The target is a bacterial reverse transcriptase/retrotransposon-derived protein RNase H-like domain-containing protein.

Target sequence (possibly a single domain): MSIIIDREKYTALMTLIQTSQGYVGSKVQPNGYTLKCSFDTGFACCISRNTRNSNLSVHFENESTDPATHFAILSAIS

Starting minibinder sequence: MSDEELEKEFDKMAEMDPEEFKKAFDELLKKNGKSSKEVLEKAVIIHKQFRELVKKYKDDPDVLKRLKAILKAKLKELMKRAS

A model of the two together, with the target as the first chain:
């Protein structure tokens, strides 16, 4: 499931991610438009560009490994 | 209202059901000379999400501790944003 947010929210979201406990790093995926932000729990927050508008698509991987980080990000973008 | 007093109120609110929380947070806003429908609505959504996670992770005290800390930090932020 993905969440659509305005591109203007990107900086605040990245600040939250980069200052969160357990943050490992971020890597542009092979598709060239998805940034995967990884945590030491195995949780990931993936941010994708939309080529048709200024929106970003956010989806998560392995939410159950880090429900607290997942909740923190959800509460910030919702 | 002091940060210490707010922390005590937020600790109580973390244990409330969604209906009790809405009333309590609205009263807390008013007690601090504030009123914001937008802030109240956001707080209610976040608290409801929190309560669902508490049910799911009831047997994991480390997760519950982190979830509660996140809720309290967000409620404090929302109180400061209200005017």
């Amino acid at each position: 499931m993905s969440i659509i947010i305005d591109r203007e929210k990107y900086t605040a979201l990245m600040t939250l991610i980069q200052t969160s406990q357990g943050y490992v790093g971020s890597k542009v995926q092979p598709n060239g438009y998805t940034l995967k932000c990884s945590f030491d729990t195995g949780f990931a927050c993936c941010i994708s560009r939309n080529t048709r508008n200024s929106n970003l698509s956010v989806h998560f991987e392995n939410e159950s490994t880090d429900p607290a980080t997942h909740f923190a990000i959800l509460s910030a973008i919702s | 209202m002091s940060d210490e007093e707010l922390e005590k109120e937020f600790d109580k609110m973390a244990e409330m059901d969604p209906e009790e929380f809405k009333k309590a947070f609205d009263e807390l806003l008013k007690k601090n000379g504030k009123s914001s429908k937008e802030v109240l609505e956001k707080a209610v959504i976040i608290h409801k999400q929190f309560r669902e996670l508490v049910k799911k992770y009831k047997d994991d005290p480390d997760v519950l501790k982190r979830l509660k800390a996140i809720l309290k930090a967000k409620l404090k932020e929302l109180m400061k944003r209200a005017s």

All structures and binding outcomes described here are computed, and none comes from an experiment.

If F50L is applied to helix 3 of the starting binder, predicted binding goes down. Both phenylalanine and leucine rest against target F71, so the contact survives, but the smaller side chain probably covers the target ring less well than another aromatic ring does. The starting design remains the running best.

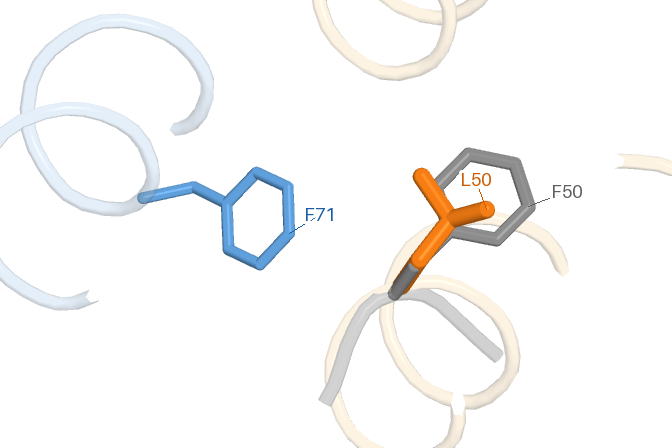
F50L beside target F71, with the old side chain in gray, the new one in orange and the target in blue. The close-ups each come from a single predicted structure, whose polar contacts are dashed; only those that persist from model to model count as bonds in the text.

Under I70W, in binder helix 4, predicted binding is far worse. The isoleucine sits among target A68, F71 and A72, whereas the tryptophan variant cannot be placed on the target with confidence. The indole is plausibly too bulky for this site, and I70 stays.

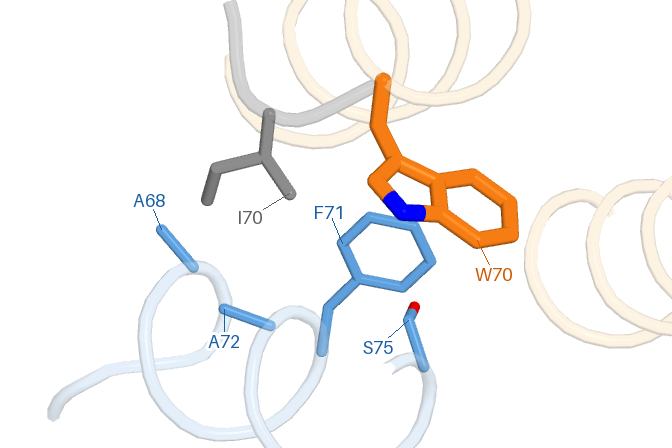
I70W with target A68, F71, A72 and S75.

The L53I variant, altered in helix 3, is predicted to bind more strongly than the running best. Leucine touches only target F71, while isoleucine also reaches target H70. Elsewhere, binder Q49 gains contact with target L74 and a hydrogen bond to target S78, and binder L71 meets target F71. Binder R66 loses its salt bridge to target D66 and hydrogen bond to target T69, and binder L67 leaves target A68. Branching nearer the backbone may seat the binder better along the target helix. L53I is carried forward.

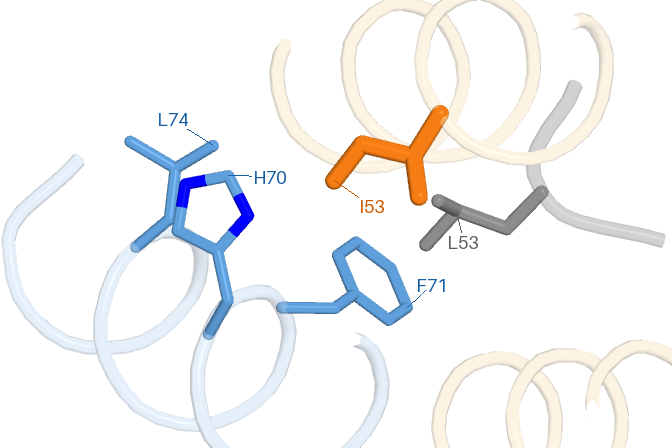
L53I with target H70, F71 and L74.

The predicted effect of P61E is negligible, with binding comparable to the running best. Neither residue at this helix 4 position keeps contact with the target, which probably explains why such different chemistry is tolerated. The mutation is not kept.

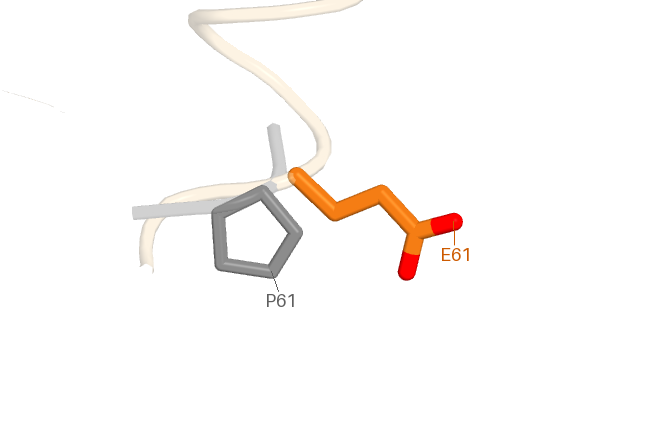
P61E, with no target residue near enough to draw.

R66F, in helix 4, amounts to a large predicted loss for binding. The arginine lies against target A68, and with phenylalanine no reliable complex emerges. Although the running best lacks the salt bridge to target D66, a flexible, positive side chain may suit the surroundings of that acid better than a rigid ring. R66 is retained.

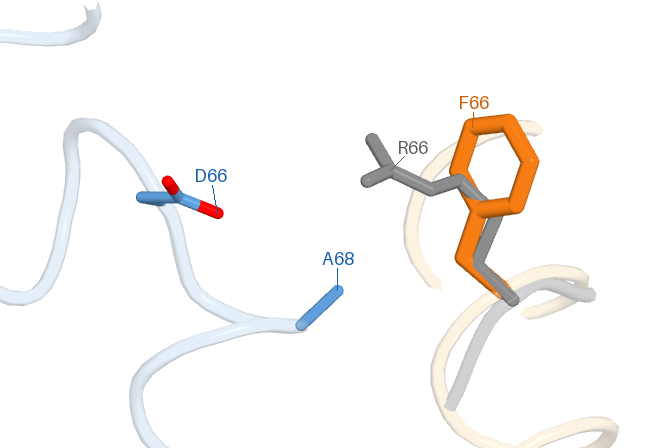
R66F with target D66 and A68.

L71K, in helix 4, registers as a predicted affinity loss. Lysine preserves the leucine's contact with target F71, and binder K74 newly touches target A72 and hydrogen bonds to its backbone. However, binder I46 loses target F71 and binder I53 loses target H70. A charge beside the hydrophobic cluster may unsettle its packing, and L71 stays.

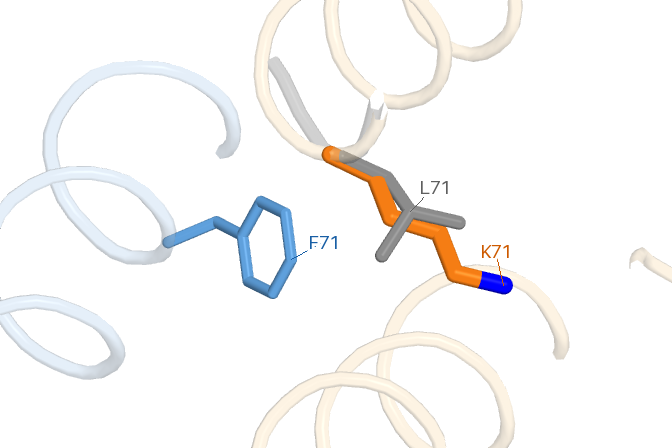
L71K beside target F71.

If I53V is introduced into helix 3, binding is expected to fall sharply. Isoleucine contacts target H70 and F71, while valine only grazes target P67. Valine has the same branching but is a carbon shorter, suggesting that this position needs reach as well as shape. The L53I design remains the running best.

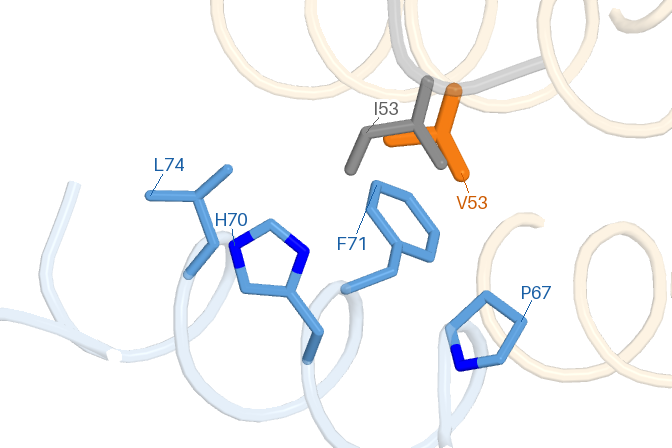
I53V with target P67, H70, F71 and L74.

Under the combination of I46V and F50A in helix 3 with L67F and I70T in helix 4, modelled binding is far worse. All the original residues contact target F71, with binder I46 also meeting target S75 and binder I70 meeting target A68 and A72. The variant has no dependable binding geometry. The packing around target F71 is probably disrupted, but no single mutation can be blamed, and none is kept.

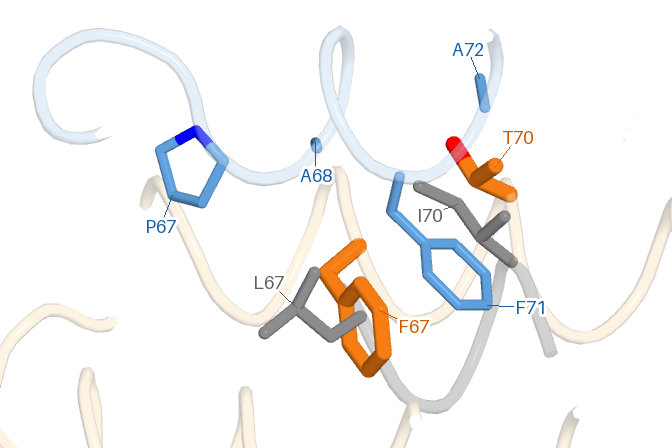
I70T and L67F with target P67, A68, F71 and A72.

The design carrying F50V, R66L, L67M and I70M is predicted to bind much less strongly than the running best. The replaced residues, on helices 3 and 4, together cover target A68, F71 and A72, and afterwards the binder's placement is uncertain. Every new side chain is nonpolar, so hydrophobicity alone appears insufficient. The whole set is dropped.

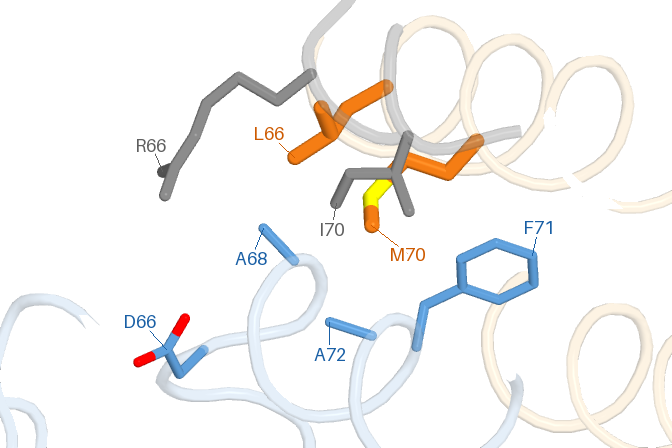
I70M and R66L with target D66, A68, F71 and A72.

The joint effect of I45F and I53V in helix 3 and I70Y and K74A in helix 4 is a large reduction in predicted binding. Binder position 45 only brushes target S78 before and after, and Y70 keeps the isoleucine's contacts with target A68, F71 and A72. V53 again trades target H70 and F71 for a glancing touch on P67, while A74 scarcely reaches target S75, against which the lysine rests. Binder L67 gains target A68, but binder Q49 loses target L74 and S78, and binder V63 loses target P67. I53V is damaging alone and could account for much of the decline. None of these mutations is carried forward.

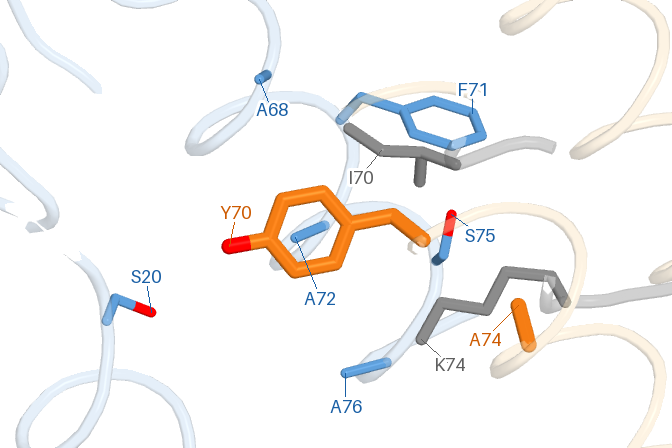
I70Y and K74A with target S20, A68, F71, A72, S75 and A76.

I45P, in helix 3, represents a predicted loss for binding. The isoleucine's marginal contact with target S78 disappears, as do the hydrogen bond from binder Q49 to target S78 and the contact of binder I53 with target H70. Binder R66 regains its salt bridge to target D66, binder L67 meets target A68, and binder K74 hydrogen bonds to the target S75 backbone. Proline lacks a backbone amide hydrogen and may distort the helix enough to outweigh these gains. I45 stays.

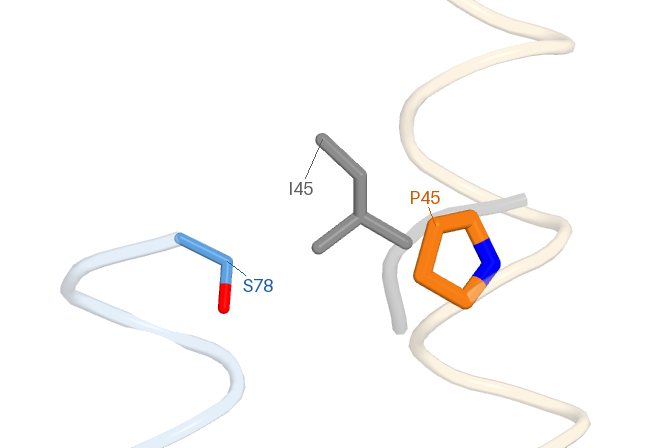
I45P near target S78.

I70N is flagged as a large predicted affinity loss. Asparagine still touches target F71 and hydrogen bonds to the target A68 backbone, but gives up the isoleucine's packing against target A68 and A72. Binder L67 picks up target A68. The new bond probably cannot repay the cost of burying a polar amide at this nonpolar site, and I70 is retained.

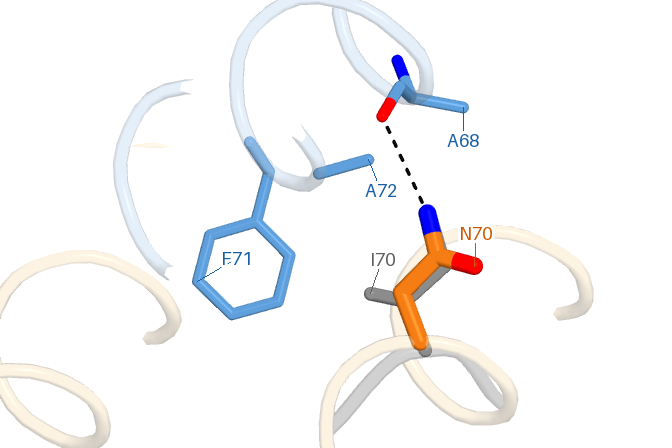
I70N with target A68, F71 and A72.

If I46L is applied to helix 3, predicted binding drops steeply. Isoleucine lies against target F71 and S75, whereas the leucine variant yields no trustworthy bound arrangement. The side chains are isomers, which points to a requirement for shape beyond size. The running best is unchanged.

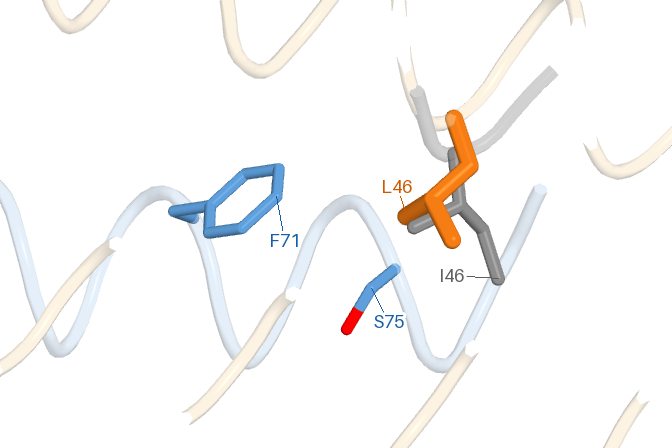
I46L with target F71 and S75.

Under Q49N and F50Y in helix 3, Y57N in the following loop and V63T in helix 4, predicted binding is better. Binder N49 keeps the glutamine's contacts with target F71 and L74 but not its hydrogen bond to target S78. Y50 maintains an aromatic ring against target F71, and N57 and T63 touch target P67 as their predecessors do. Binder I46 gains target S78, binder K74 hydrogen bonds to the target S75 backbone, and binder I53 loses target H70. Polar groups may suit the rim of the interface, but the contacts do not single out a cause. All four mutations are carried forward.

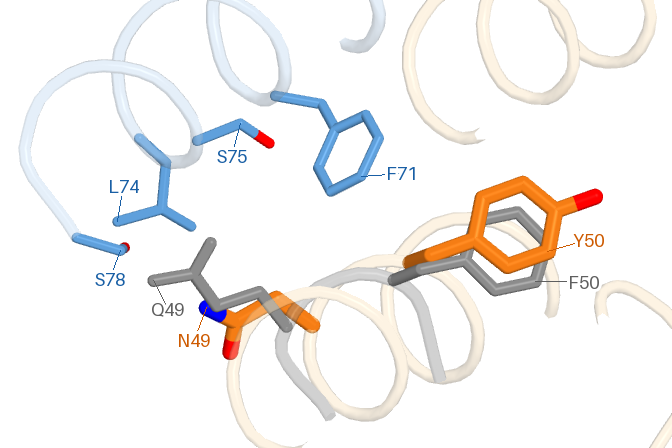
Q49N and F50Y with target F71, L74, S75 and S78.

The K76L variant is predicted to bind about as strongly as the running best. Neither side chain at this helix 4 position steadily engages the target. The contact of binder I46 with target S78 and the bond from binder K74 to the target S75 backbone both lapse, suggesting that neither is essential. K76L is not kept.

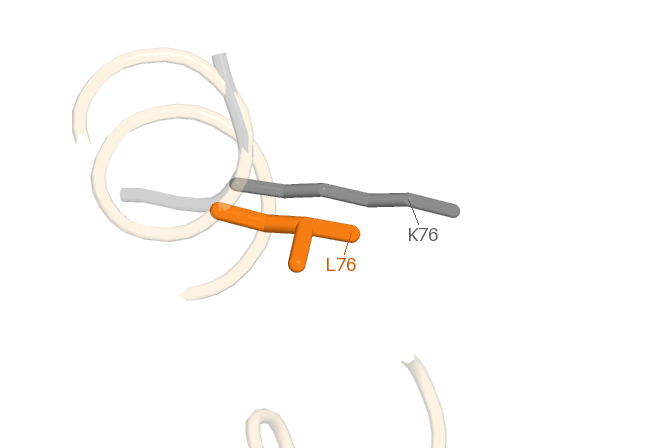
K76L, with no target residue close enough to show.

The effect of K74R, in helix 4, is improved predicted binding. Lysine rests on target S75 and hydrogen bonds to its backbone, while arginine lacks that bond but extends across target S75 and A76. Binder I46 loses target S78, and binder N49 loses target F71. The broader guanidinium group may cover the end of the target helix better while preserving the charge. K74R joins the running best.

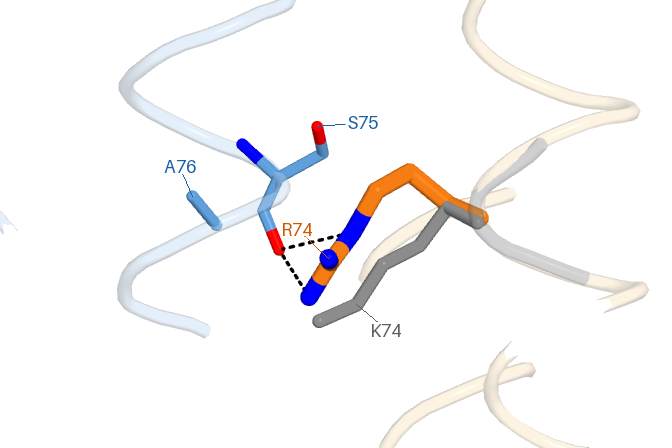
K74R with target S75 and A76.

R74M comes out as a predicted loss for binding. Methionine keeps target S75 but contacts target A72 in place of A76. Binder N49 regains target F71 and hydrogen bonds to target S75, and binder L67 meets target A68. These additions do not explain the decline, which may reflect the missing positive charge or the shift away from target A76. R74 is retained.

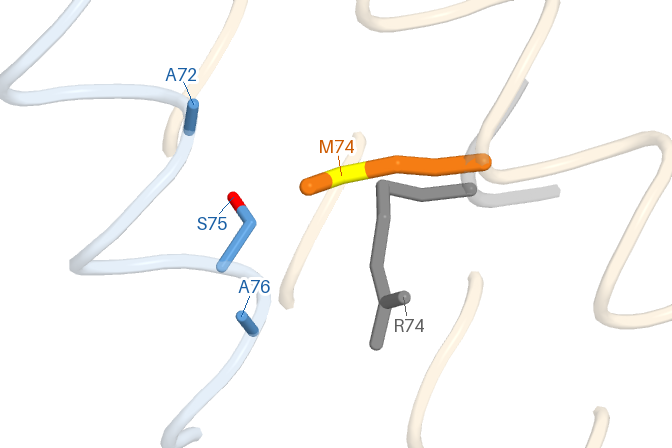
R74M with target A72, S75 and A76.

The best design overall carries Q49N, F50Y, L53I, Y57N, V63T and K74R, and is predicted to bind far better than the starting design. In its confidently modelled interface, binder I53 touches both target H70 and F71. Binder K42 hydrogen bonds to the target S78 backbone, although it also lies near the like-charged target K9.

Final sequence: MSDEELEKEFDKMAEMDPEEFKKAFDELLKKNGKSSKEVLEKAVIIHKNYREIVKKNKDDPDTLKRLKAILKARLKELMKRAS

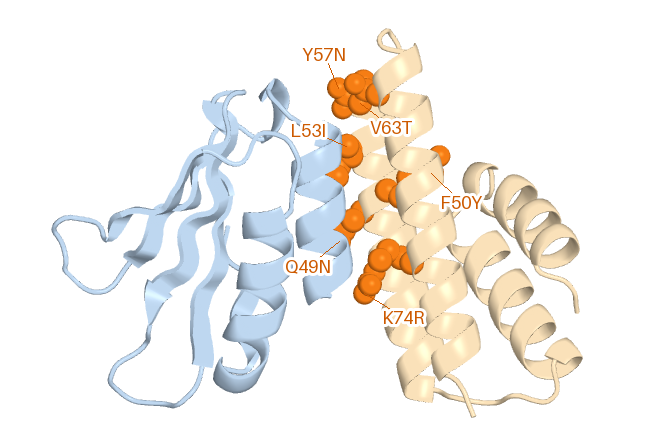
The final complex, with the target in pale blue, the binder in pale orange and side chains that differ from the start as orange spheres.

For this target, the predictions favor a pair of binder helices fitted closely around target F71. Binder positions 46, 50, 53, 67, 70 and 71 carry that core. Isoleucine is preferred at 46, 53 and 70, an aromatic ring at 50 and leucine at 71, while the leucine at 67 is never varied alone. At the margins, the predictions favor arginine at binder position 66, beside target A68, and at 74, over target S75 and A76. Small polar residues at binder position 49, near target L74, and at 57 and 63, near target P67, are supported only as a group with Y50. The changes to avoid in the binder are bulky or polar residues at 70, lysine at 71, shortening at 53, leucine at 46 or 50, nonpolar replacements for either arginine, and proline within helix 3. Mutations at binder positions 61 and 76, away from the interface, make little predicted difference.